Designing a nanobody against a Thorarchaeota SH3 domain-containing protein

A proline sits in a loop of our target, an SH3 domain-containing protein from Candidatus Thorarchaeota, and the starting nanobody meets it with both aromatic rings and hydrogen bonds. Nearby strands add hydrophobic side chains, a glutamate and an arginine. All structures here are predictions, and binding effects are computed from their interfaces, not measured.

Target sequence: MKIAKVLKSHESEILKTLVLKKGEQLEGQEKETRWDGWLWCRTKAGVDGWVPKSYLEPLSEPRQYHLLQDYTSKELKVQPGDEVMVLIEESGWAWARSPMGEEGWVPLENLADVKTQPESVPDLTK

Starting nanobody: QVQLVETGGGLVQAGGSLRLSCATSGFTISDAYGGWYRQAPGKERELVASIFPTGSIYYADSVKGRFTISRDNAKNTISLEMNSLKPDDTAVYYCNIFSRSLGFKDNWGQGTQVTVSS

This is the structural model for those sequences.
């Protein structure tokens, strides 16, 4: 777990959020995006959204996938100067907890210190 | 197991004060996210105040300037001092703890009722 500082605000404009359970079957297709490692998926209820490719297992049927873990596409609303707890880093995004106790995805590029391990402790134990 | 026990709720007149306390046991709170939440009838649970492992503190706009969160690592307690109480502050108040040592899962107390009369 890392504590990161928000450099730039983030807020989702997506009206519908994926809320999926492990084992759910999805239809998926490649779709152009600036972040590698995400697949555009559709649920049987007709809700579309981005899912990490690492969370998907291809089935024998074309464009059919099996979800390997619970997943939500919910994005985190944050403001510059906030601290967040980075719990997961995935394909250019972080799953993080906000000061308001909400969890969601936020681009790693909007955060400071996420890509850098702090060199904060003198080596007093050598 | 982890135990969270809220105390300090009750009935108070508008403009009054209360101090809520959350006694925690079974883990160290110094590395935890700690929070006070509230839920009024017919409403969703909402954050009131939080304190990060770094010691950084955040307040909901509706309570800023009236409420103060604090953490006492030696006593394993998280407290909420509530001043200038309004009828709209009436709710069940819940203590919340989240940390790595607790498996990144939220832990909730059973709640304490705060009722502010006009």
């Amino acid at each position: 777990m890392k504590i990161a500082k928000v450099l730039k605000s983030h807020e989702s404009e997506i009206l519908k959020t994926l809320v999926l359970k492990k084992g759910e079957q999805l239809e998926g297709q490649e779709k152009e995006t600036r972040w590698d490692g995400w697949l555009w998926c559709r649920t049987k209820a007709g809700v579309d959204g981005w899912v990490p490719k690492s969370y998907l297992e291809p089935l024998s049927e074309p464009r059919q996938y099996h979800l390997l873990q619970d997943y939500t596409s919910k994005e985190l609303k944050v403001q510059p100067g906030d601290e967040v707890m980075v719990l997961i880093e995935e394909s250019g995004w972080a799953w993080a907890r906000s000061p308001m106790g909400e969890e969601g995805w936020v681009p790693l590029e909007n955060l400071a210190d996420v890509k850098t391990q702090p060199e904060s402790v003198p080596d007093l134990t050598k | 197991q982890v135990q969270l026990v809220e105390t300090g709720g009750g009935l108070v007149q508008a403009g009054g004060s209360l101090r809520l306390s959350c006694a925690t046991s079974g883990f160290t709170i110094s590395d935890a996210y700690g929070g006070w939440y509230r839920q009024a009838p017919g409403k969703e649970r909402e954050l009131v105040a939080s304190i990060f492992p770094t010691g950084s503190i955040y307040y909901a706009d509706s309570v800023k300037g009236r409420f103060t969160i604090s953490r006492d690592n030696a006593k394993n307690t998280i407290s909420l001092e509530m001043n200038s109480l309004k009828p709209d502050d009436t709710a069940v108040y819940y203590c919340n703890i989240f940390s790595r040592s607790l498996g990144f899962k939220d832990n909730w107390g059973q709640g304490t009722q705060v009722t502010v009369s006009s």

Numbering runs sequentially along each chain, without an antibody scheme. Each variant is built on the best design so far, the working design, and compared with it.

1. Mutating phenylalanine 52 to tyrosine in CDR2 gives a much lower predicted affinity. The original ring nestles among the target's Ile3, Glu83, Val84, Met85, Ser98 and Pro99, while the variant cannot be placed reliably. The added hydroxyl probably lacks room or a partner in this largely nonpolar spot.

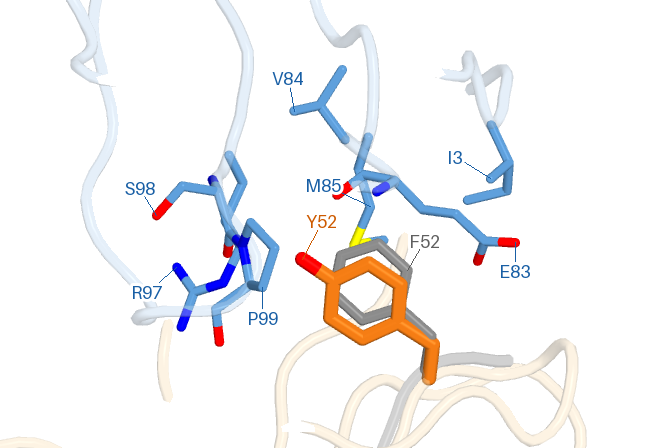
Phenylalanine 52 to tyrosine, overlaid on the earlier pose, with the old side chain gray, the new one orange and target residues including Ile3, Met85 and Pro99 blue. Each close-up shows one of several predicted models, with close polar atoms joined by dashes; only those that persist from model to model count as bonds in the text.

2. Serine 56 to methionine, phenylalanine 98 to tyrosine and phenylalanine 104 to isoleucine together underperform badly in silico. The serine hydrogen-bonds to the target's Glu83, while the CDR3 rings between them cover its Met1, Met85, Leu87 and Arg97. No convincing complex emerges afterward, and either the loss of the serine hydroxyl or disturbed packing could be responsible.

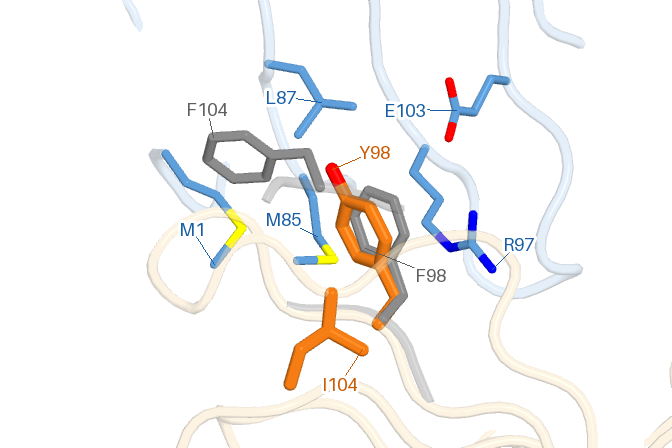
Phenylalanine 98 to tyrosine and phenylalanine 104 to isoleucine, overlaid on the earlier pose near the target's Met1, Met85, Leu87 and Arg97.

3. Phenylalanine 52 to lysine is predicted to be strongly deleterious. The ring's fit between the target's strands and Pro99 gives way to an uncertain binding mode. A flexible, charged side chain is presumably costly to bury there.

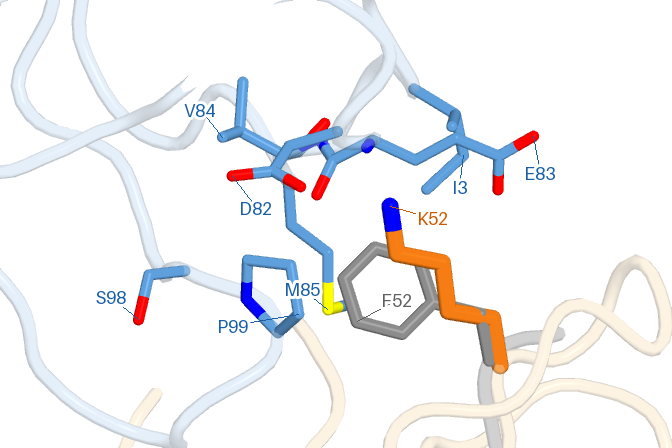
Phenylalanine 52 to lysine, overlaid on the earlier pose beside the target's Ile3, Glu83, Met85 and Pro99.

4. Tyrosine 33 to tryptophan, glycine 34 to leucine and serine 56 to threonine raise predicted affinity and enter the working design. In CDR1, Trp33 keeps the tyrosine's packing against the target's Met85 and Arg97, trading hydrogen bonds to the Pro99 and Gly101 backbone for packing on Gly101. The binder's Thr56 preserves the hydrogen bond to the target's Glu83 and, with its extra methyl, also rests against it. The new leucine makes no lasting target contact. Broader packing may explain the gain, though the mutations are not separated here.

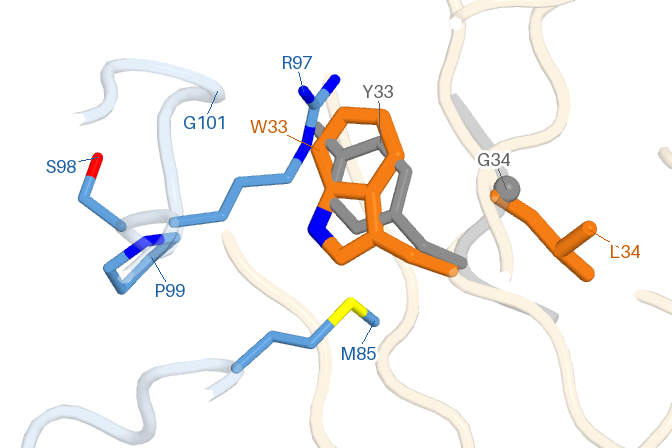
Tyrosine 33 to tryptophan and glycine 34 to leucine near the target's Met85, Arg97 and Gly101, with the old binder overlaid on the new pose.

5. With threonine 56 to leucine, tyrosine 59 to phenylalanine and asparagine 96 to aspartate, the variant ranks far lower. Its position on the target is unresolved. The tyrosine and asparagine only graze the target's Met100 and Arg97, respectively, so one suspect is leucine, whose side chain cannot hydrogen-bond to Glu83 as threonine does.

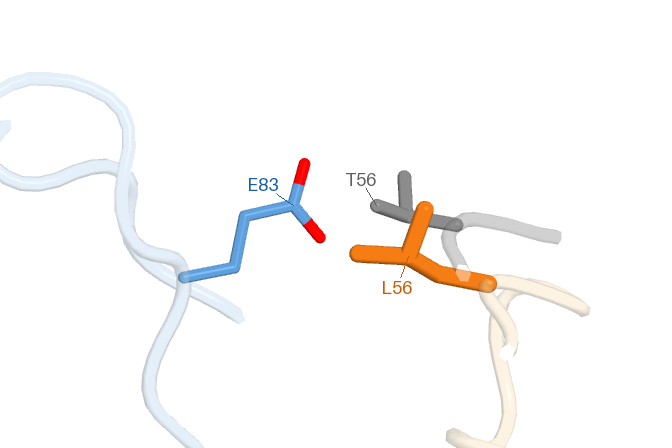
Threonine 56 to leucine beside the target's Glu83.

6. The predicted effect of phenylalanine 52 to tryptophan, phenylalanine 98 to leucine and phenylalanine 104 to arginine is strongly negative. These rings cover a stretch of target from Pro99 through Met85 and Leu87 to Met1. Enlarging one, shrinking another and charging the third plausibly spoils that fit, and no dependable arrangement is found.

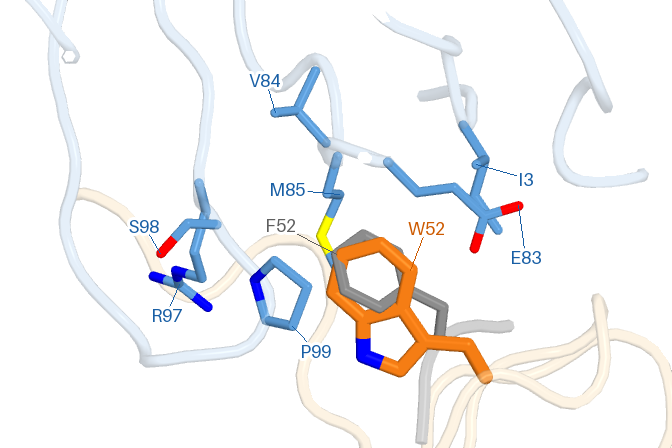
Phenylalanine 52 to tryptophan among the target's Ile3, Glu83, Val84 and Pro99.

7. Phenylalanine 104 to lysine sharply lowers predicted affinity. The ring lies against the target's Met1 and Leu87, whereas the lysine variant has no trustworthy placement. Those greasy side chains likely offer little to compensate a charge for leaving water.

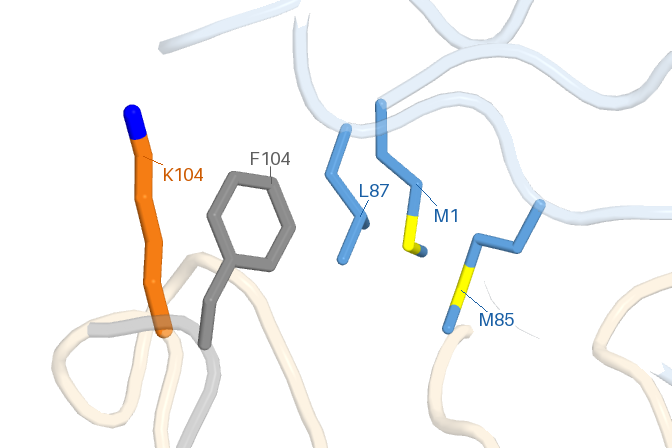
Phenylalanine 104 to lysine near the target's Met1, Met85 and Leu87.

8. Phenylalanine 98 to tryptophan underperforms in silico. Phenylalanine fits against the target's Met85, Leu87 and Arg97, and with tryptophan the complex is too uncertain to read. Both are aromatic, which suggests a limit on size or shape.

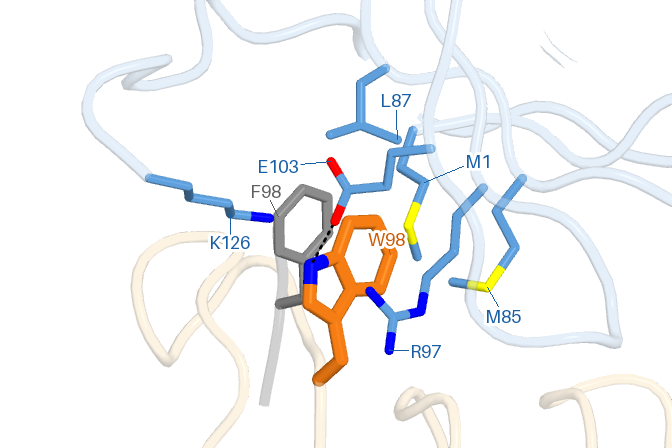
Phenylalanine 98 to tryptophan beside the target's Met85, Leu87 and Arg97.

9. Combining tryptophan 33 to glutamate, serine 50 to valine and phenylalanine 104 to methionine is predicted to be highly deleterious. This removes the indole lying on the target's Met85, Arg97 and Gly101, the hydroxyl bonded to its Pro99 backbone, and the ring on its Met1 and Leu87. The model settles on no clear complex, and any of these losses could contribute.

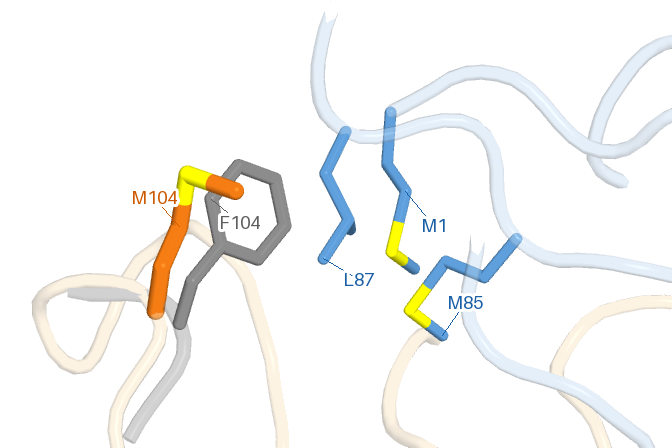
Phenylalanine 104 to methionine, overlaid on the earlier pose near the target's Met1, Met85 and Leu87.

10. A variant with alanine 32 to serine, tyrosine 59 to proline and arginine 100 to glutamate outperforms the working design in silico and replaces it. Position 32 still has no stable target contact, position 59 still just brushes the target's Met100, and the glutamate gives up the arginine's packing on its Met1. Elsewhere, the binder's Trp33 gains a hydrogen bond to the target's Ser98 backbone. The benefit may therefore be indirect, through a small adjustment in how the loops sit.

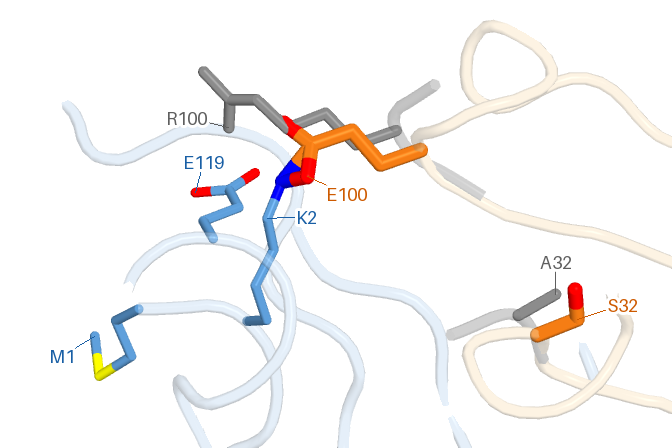
Arginine 100 to glutamate and alanine 32 to serine, with the target's Met1, Lys2 and Glu119.

11. Isoleucine 57 to alanine is predicted to be beneficial and is carried forward. Neither side chain at this CDR2 position touches the target consistently, so the contacts do not explain the gain.

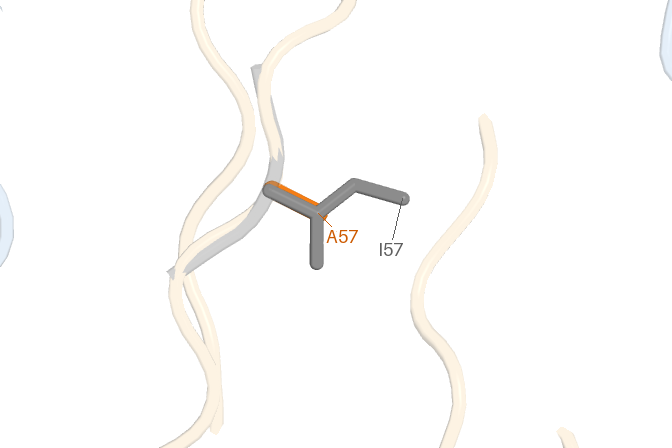
Isoleucine 57 to alanine, with the old binder overlaid on the new pose and no target residue close enough to draw.

12. Predicted affinity falls steeply with serine 30 to histidine, serine 50 to phenylalanine and glutamate 100 to methionine. In the working design, Ser30 has no regular target partner, Ser50 bonds to the target's Pro99 backbone, and Glu100 now packs against the target's Met1 and bonds to its backbone. The variant's placement is unreliable. Crowding by a large ring at position 50 is a plausible cause, but it is not tested alone.

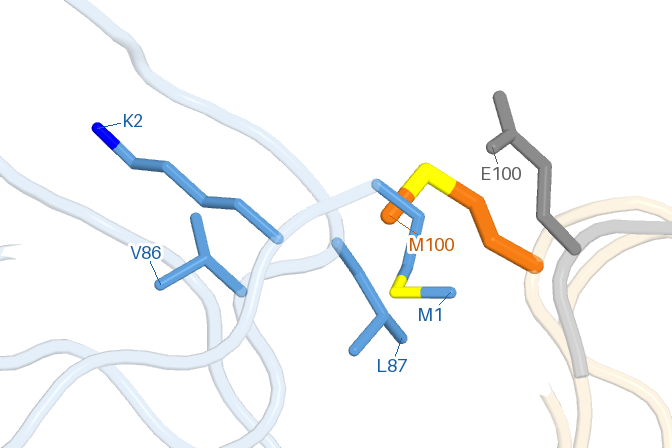
Glutamate 100 to methionine, overlaid on the earlier pose near the target's Met1, Lys2 and Leu87.

13. Reverting tryptophan 33 to tyrosine ranks lower. Tyrosine still covers the target's Met85 and Arg97, packs against Pro99 and restores the bonds to the Pro99 and Gly101 backbone. It loses the Ser98 bond and the Gly101 packing, and the binder's Thr56 stops packing against the target's Glu83. This isolates a preference for tryptophan, perhaps because the broad indole's fit outweighs the tyrosine's hydrogen bonding.

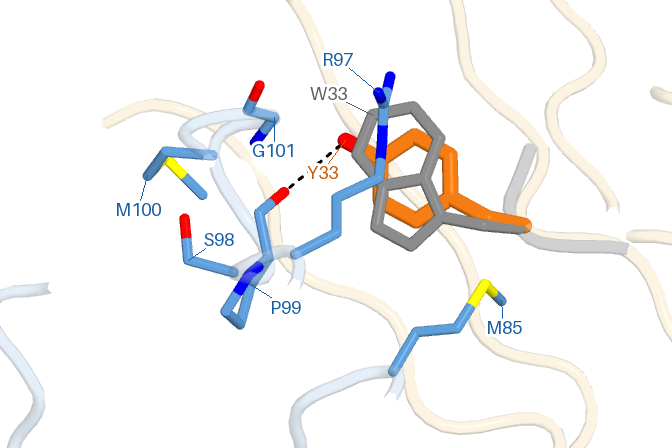
Tryptophan 33 to tyrosine among the target's Met85, Arg97, Ser98, Pro99 and Gly101.

14. Serine 32 to threonine, tyrosine 58 to arginine and aspartate 106 to asparagine have a large negative predicted effect. The serine only skims the target's Met85, but the tyrosine bonds to its Glu83 backbone and leans on Pro99, and the aspartate forms a salt bridge with its Arg97. Losing the ring or the charge pair could explain why no credible complex results.

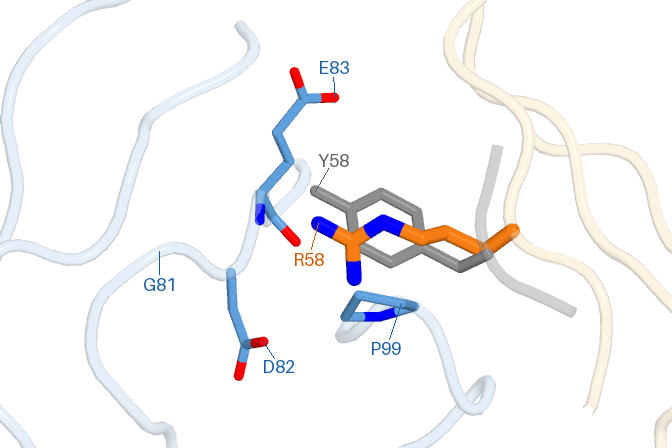
Tyrosine 58 to arginine near the target's Gly81, Asp82, Glu83 and Pro99.

15. The variant carrying threonine 54 to serine, glutamate 100 to aspartate and phenylalanine 104 to glycine ranks far lower. Serine keeps the hydrogen bond to the target's Glu83 but loses threonine's packing on Ile3 and Glu83 and its backbone bond to Gln117. Aspartate retains the contacts with the target's Met1, while glycine gives up the ring's hold on Met1 and Leu87. Elsewhere in the binder, Tyr58 gains a bond to the target's Glu83, but Trp33 loses its hydrogen bond, and Pro53 and Thr56 lose packing. The widespread loss of packing is the likeliest explanation.

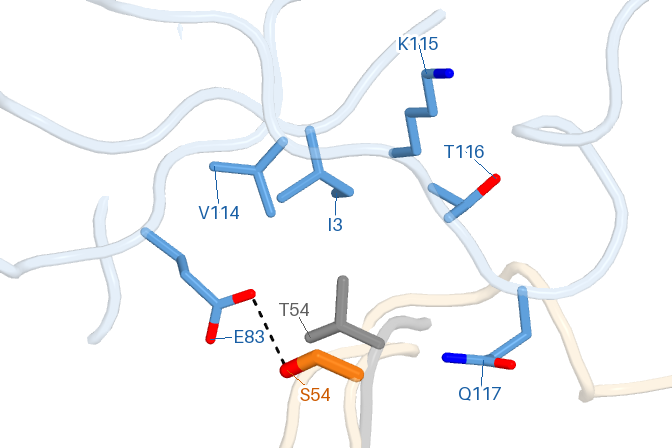
Threonine 54 to serine beside the target's Ile3, Glu83 and Gln117.

The best design overall is variant 11, which combines Ser32, Trp33, Leu34, Thr56, Ala57, Pro59 and Glu100. It ranks far higher than the starting nanobody, and its interface is predicted with confidence.

Final nanobody: QVQLVETGGGLVQAGGSLRLSCATSGFTISDSWLGWYRQAPGKERELVASIFPTGTAYPADSVKGRFTISRDNAKNTISLEMNSLKPDDTAVYYCNIFSESLGFKDNWGQGTQVTVSS

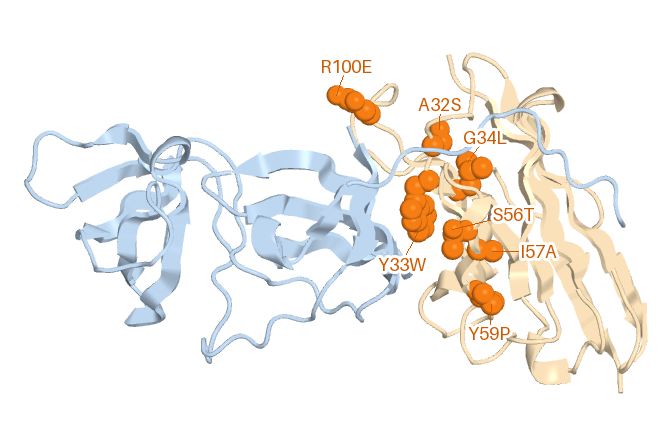
The whole final complex, with the target pale blue, the binder pale orange and side chains that differ from the start as orange spheres.

For this target, the predictions favor aromatic side chains of particular sizes. The binder's Phe52 sits between the target's strands and Pro99, and outranks both tyrosine and lysine. Phenylalanines at 98 and 104 cover the target's Met85, Leu87 and Met1, while position 33 does better with tryptophan than tyrosine against Met85 and Arg97.

Around those rings, the favored design uses Thr54, Thr56 and Tyr58 to hydrogen-bond with the target's Glu83, and a small Ser50 to reach the target's Pro99 backbone. The binder's Asp106 and Tyr37 engage the target's Arg97. Support for these polar residues is less direct, since none is mutated alone.

The predictions argue against lysine at 52 or 104, extra bulk at 52 or 98, and combinations that strip away the surrounding hydroxyls or the salt bridge. They also leave room for gains away from the contact surface, as alanine at 57 shows.